# Minibinder variants against the CbiX protein of Negativicutes

The binder covered a patch on CbiX, a cobalamin (vitamin B12) biosynthesis protein from Negativicutes, formed by the ends of two helices and the neighbouring loops. Charged side chains bordered a few nonpolar ones there. All structures and outcomes were computed, not measured.

Target sequence: MMNIGIVVLGHGSRASVGEANQVVFQVTDMVKARAGHDLVETAIMNRKSGLQDLPGAVRKLIARGARRVIIVPMFFANGMHIQSDIPEEINALKQEFPDVAITMTPHIGADPRIADILMERVQEVL

Starting minibinder, 63 residues: MTEEEIRARARYLLRAAPLVYRDAEEARRDIRRREPNMSPDERRVQYEMADELERLARRRRRR

Every swap was made in the binder, and each variant was compared with the reference, the best design up to that point.

## 1. N37H/M49W

The predicted verdict on N37H/M49W was strongly destabilizing for binding. Binder N37 had hydrogen-bonded to target D38, while M49 only grazed target A63. The variant could not be placed reliably. Histidine may have missed the hydrogen bond, or tryptophan may have lacked room.

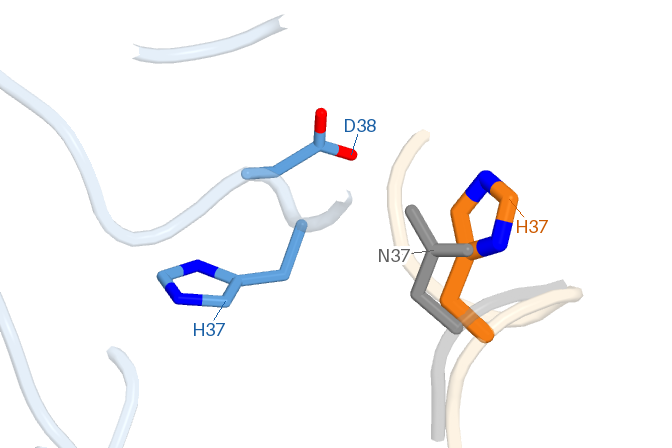
N37H near target H37 and D38, laid onto the reference pose, with the old side chain gray, the new one orange and target residues blue. In every panel, a dashed line is a polar contact in that particular model; the description keeps to bonds found in a majority of the models.

## 2. A17I/E42D

With A17I/E42D in place, predicted binding was far weaker than for the reference. Binder A17 had only brushed target A63, and E42 target N3. No dependable pose emerged, and such marginal contacts explain little, although a branched isoleucine could have crowded the target helix.

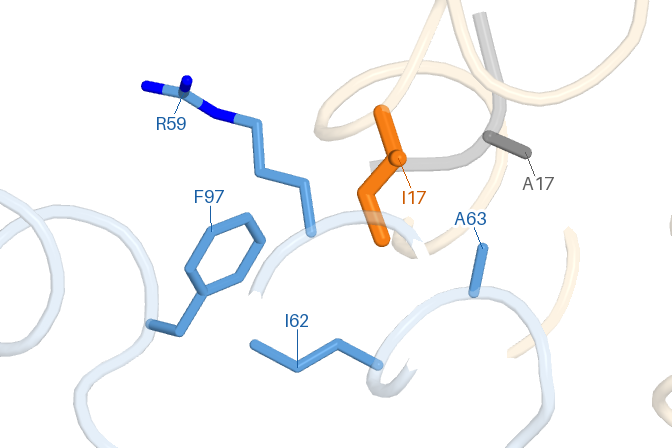
A17I with target R59, I62, A63 and F97.

## 3. Y12W/R15K

The model said Y12W/R15K weakened the interface. Like the tyrosine, binder W12 lay against target D99 and V100 and hydrogen-bonded to D99, and it also reached I62. Binder K15 stayed against target F97 and formed a salt bridge with D99, but lacked arginine's hydrogen bond to the E96 backbone. Binder A16 also lost target R59. These losses may have outweighed the gains.

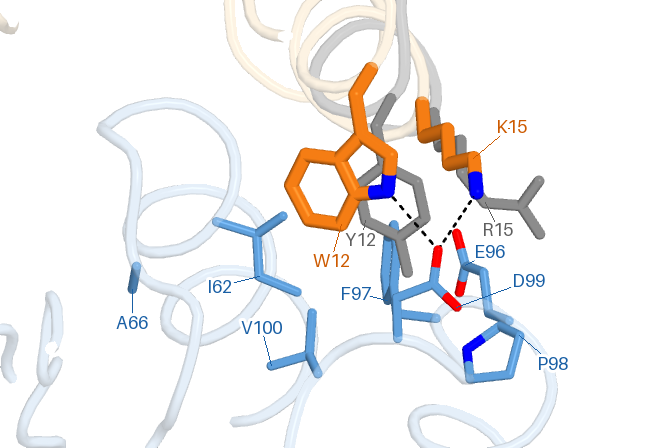
Y12W/R15K with target I62, E96, F97, D99 and V100.

## 4. L13W/A17G

L13W/A17G was predicted to be strongly destabilizing for binding. Binder L13 had rested on target G65, with A17 at the edge of target A63. The variant's placement was uncertain. An indole may be too large so near the target backbone, and glycine tends to loosen helices.

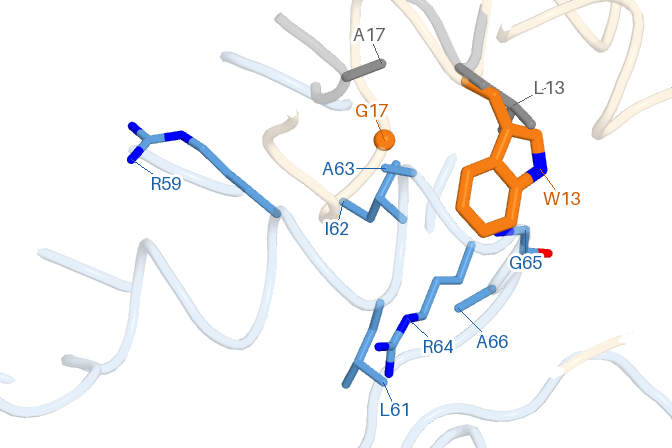
L13W/A17G laid onto the reference pose, near target I62, A63, R64 and G65.

## 5. V20W/R34Q

With V20W/R34Q, computed binding fell far below that of the reference. Binder V20 had nestled against target R59, K60 and A63. Binder R34 had lain along target D38 and R64, despite sharing the latter's charge. No reliable complex was found; tryptophan may have overfilled the valine's space, or glutamine lost useful contact.

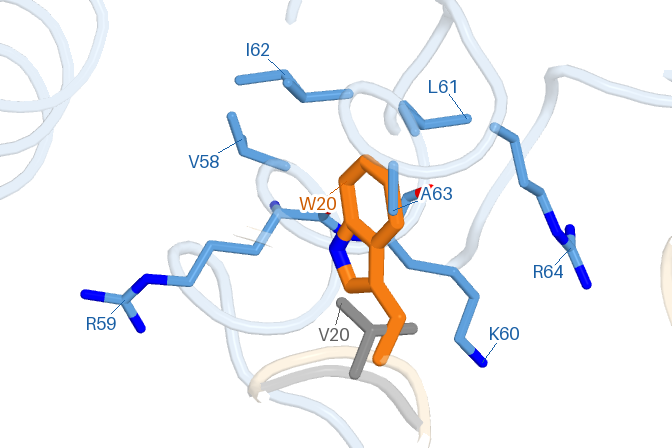
V20W laid onto the reference pose, near target R59, K60 and A63.

## 6. R9L/M49Q

In the model, R9L/M49Q severely weakened the interface. Binder R9 had hydrogen-bonded to the backbone of target G65 and leaned on the like-charged R67, whereas M49 hardly met the target. The pose became uncertain. Leucine's side chain cannot donate that hydrogen bond, though the swap at 49 may also have mattered.

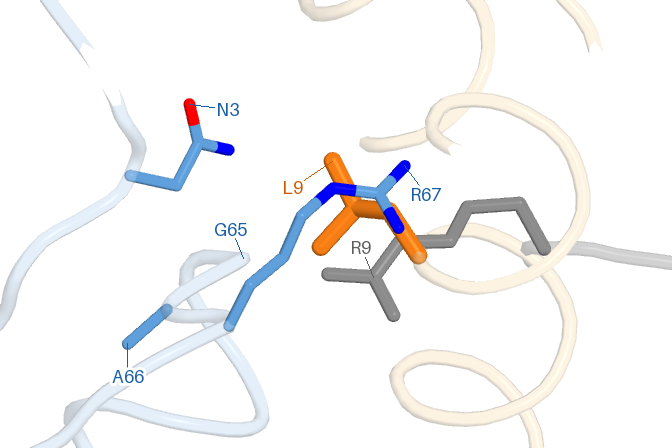
R9L laid onto the reference pose, near target N3, G65, A66 and R67.

## 7. R33W/R34A

The computed verdict on R33W/R34A was strongly destabilizing. Both binder arginines had sat near the positive target R64, so removing them might have eased repulsion, yet no trustworthy pose resulted. Alanine may have been too short to replace R34 against target D38 and R64, or the tryptophan may have fitted poorly.

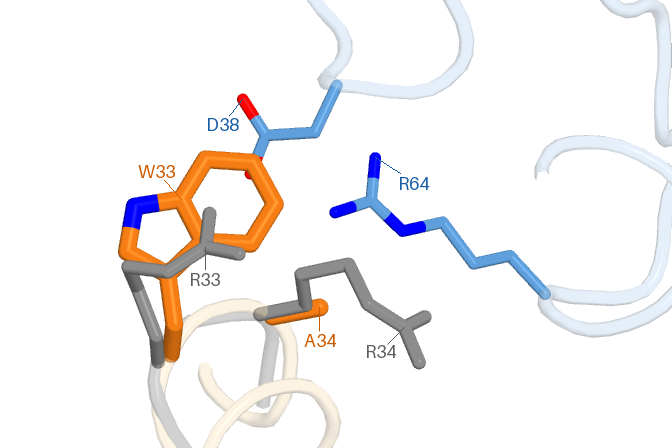
R33W/R34A laid onto the reference pose, near target D38 and R64.

## 8. R15Y/Y21R

With R15Y/Y21R, expected binding was much weaker than for the reference. Binder R15 had bonded to the backbone of target E96 and covered F97, while loop residue Y21 skimmed target A63 and R64. The variant was not placed with confidence. Tyrosine may not reproduce arginine's hydrogen bond, and R21 could have brought positive charge near target R64.

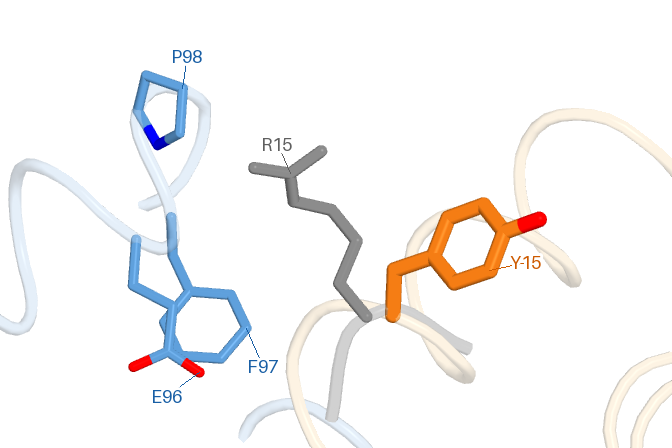
R15Y laid onto the reference pose, near target E96, F97 and P98.

## 9. Y12I/L19R

The model said Y12I/L19R strengthened the interface. Binder I12 still touched target D99 but gave up tyrosine's hydrogen bond and its contact with V100. Binder R19 stayed against target R59, as leucine had, and added a salt bridge to E96, which plausibly outweighed the like charge of R59. Binder L13 also gained contact with target A63. Both swaps were carried into the new reference.

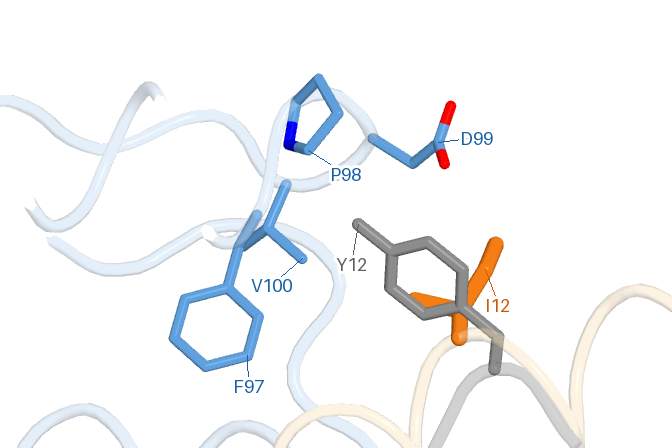
Y12I with target F97, P98, D99 and V100.

## 10. L13N/E52L

L13N/E52L was predicted to be stabilizing for binding. Binder N13 kept target A63, left G65 and hydrogen-bonded to R67, which leucine's side chain could not do. Binder R9 traded its earlier contacts for a backbone hydrogen bond with target R67, and binder I12 settled against that arginine too. Position 52 had no lasting target contact before or after. The rearrangement around target R67 seemed the likelier cause, and the pair was kept.

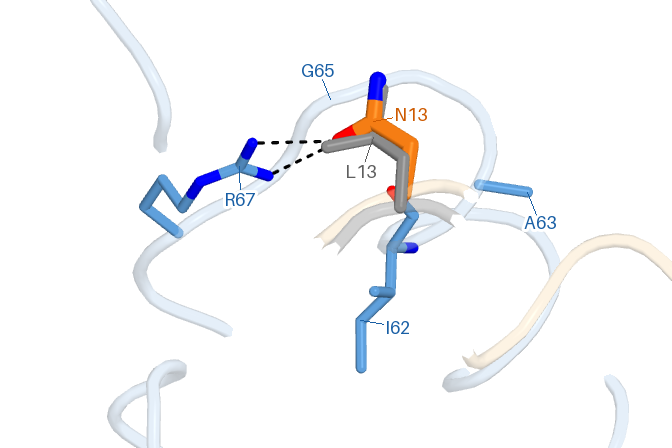
L13N with target I62, A63, G65 and R67.

## 11. P18V/R29A

With P18V/R29A in place, predicted binding was stronger than for the reference. Neither position held a consistent target contact before or after, so contacts did not explain the gain. Removing a proline from the first helix, or placing helix-friendly alanine in the second, may have steadied the binder. This variant became the reference.

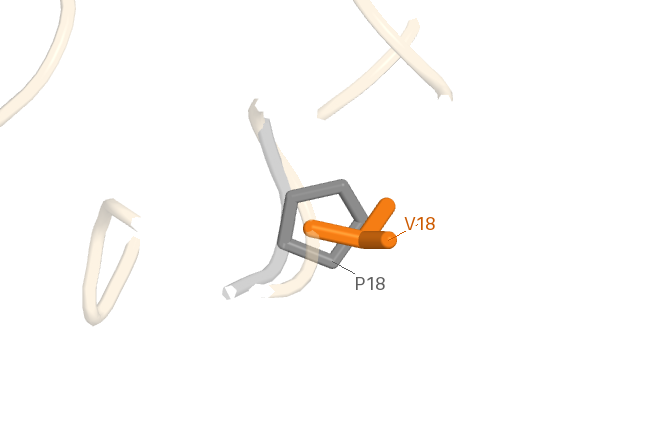
P18V, with no target residue close enough to be drawn.

## 12. N13L/R34N

The model had N13L/R34N weakening the interface sharply. Leucine removed the side chain that bonded to target R67, and asparagine shortened the one lying along target D38 and R64. No convincing pose remained. Earlier references had tolerated L13, which cast suspicion on R34N without isolating it.

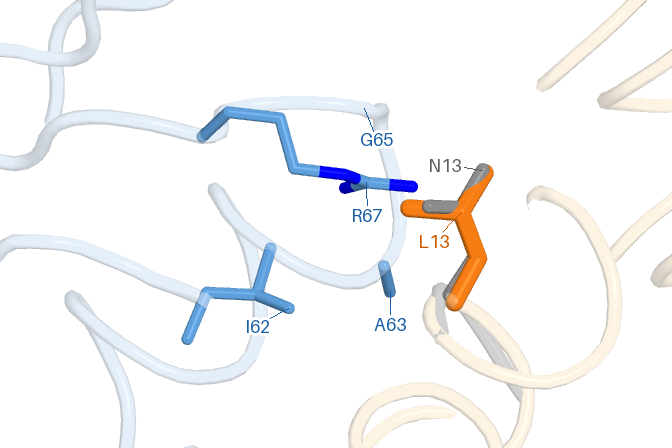
N13L laid onto the reference pose, near target I62, A63, G65 and R67.

## 13. I12V/N13F

The predicted verdict on I12V/N13F was strongly destabilizing. Binder V12 kept target D99 but no longer reached R67. Binder F13 touched target I62, G65 and R67, losing asparagine's hydrogen bond and A63 contact, while binder R9 lost its backbone bond to R67. New hydrogen bonds from binder R34 to the target R64 backbone, and binder E42 to target N3, apparently did not compensate.

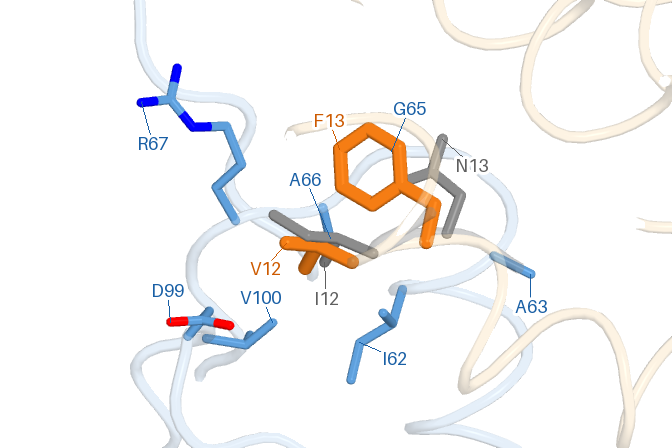
I12V/N13F with target I62, A63, G65, R67 and D99.

## 14. A16R/Q46F

With A16R/Q46F, modelled binding was far weaker than for the reference. Binder A16 had been tucked among target R59, I62, A63 and F97, and Q46 had rested against target R64. The variant found no secure placement. A snug, largely nonpolar site probably had little room for arginine, though phenylalanine may have shared the blame.

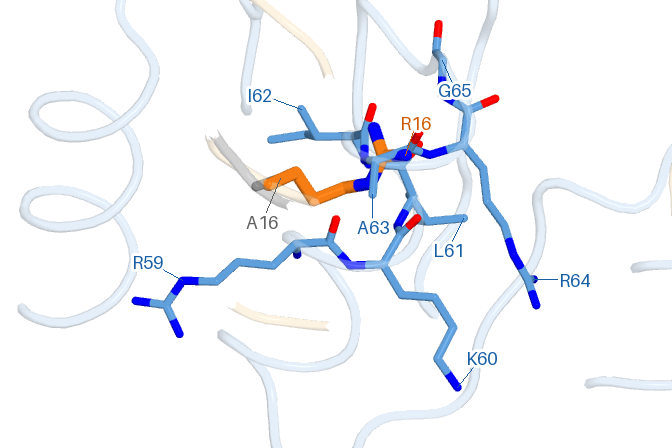
A16R laid onto the reference pose, near target R59, I62 and A63.

## 15. V20D/Y21V

According to the model, V20D/Y21V greatly weakened the interface. Binder V20 had lain against target R59 and K60, with Y21 just reaching target A63 and R64. Aspartate might have paired with those positive residues, but the pose was unreliable. The valine may have been valued for its nonpolar fit, or Y21 for supporting the binder's loop.

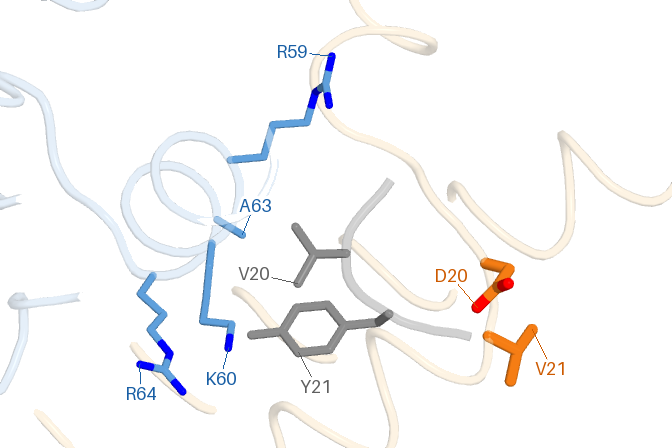
V20D/Y21V laid onto the reference pose, near target R59, K60, A63 and R64.

## 16. N13D/R19D

N13D/R19D was computed to be destabilizing for binding. Binder D13 kept target A63 and turned the hydrogen bond with R67 into a salt bridge. Binder D19 formed a salt bridge with target R59, but lost arginine's close fit there and faced E96 with a like charge. Binder Q46 gained a bond to the target A63 backbone. The losses at 19, or the cost of desolvating aspartates, may have dominated.

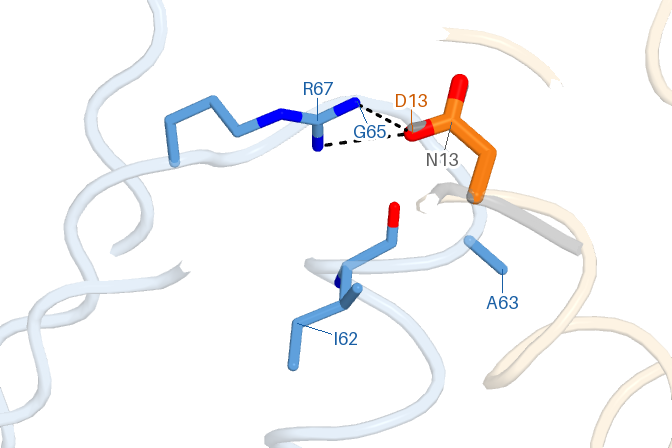
N13D with target I62, A63, G65 and R67.

## 17. N13R/E42Q

With N13R/E42Q, predicted binding was far weaker than for the reference. Binder R13 touched target A63 and G65 but made no hydrogen bond to R67. Binder R9 lost its backbone bond to that arginine, and I12 its contact with it. Position 42 lost its faint touch on target N3, while binder Q46 bonded to the target A63 backbone. Disruption around target R67 seemed the likeliest explanation.

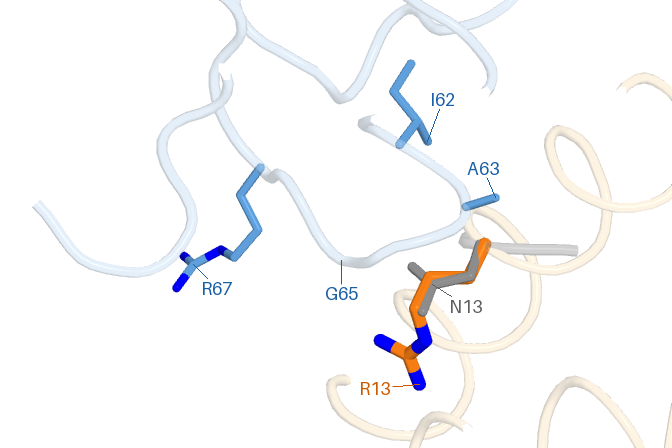
N13R with target I62, A63, G65 and R67.

## The best design and what the target favors

Variant 11 was the best overall, carrying Y12I/L13N/P18V/L19R/R29A/E52L. Its interface was modelled with confidence, and its predicted binding was far better than that of the start.

Final sequence: MTEEEIRARARINLRAAVRVYRDAEEARADIRRREPNMSPDERRVQYEMADLLERLARRRRRR

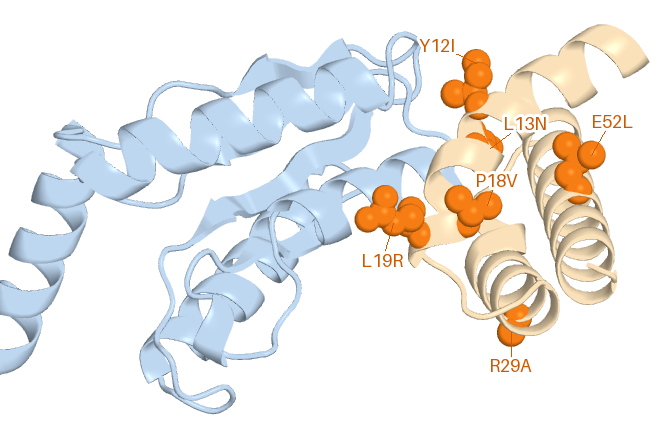
The final complex, with the target pale blue, the binder pale orange and side chains that differ from the start as orange spheres.

Because swaps came in pairs, preferences at single positions remain inferences. The predictions favored a first helix with compact nonpolar residues at its centre: binder A16 against target R59, I62, A63 and F97, and binder V20 against R59 and K60. On one side, they favored arginines at binder 15 and 19, reaching the backbone and side chain of target E96 respectively. On the other, they favored engaging target R67 through isoleucine at 12, a small neutral hydrogen-bonding residue at 13, and a backbone bond involving binder R9.

From the other helices, binder D30 supplied a salt bridge to target R64, and binder R34 and Q46 lay against it. The predictions argued against bulky residues at binder 13, 16 and 20, against shortening R34, and against adding charge partners at the expense of an existing close fit.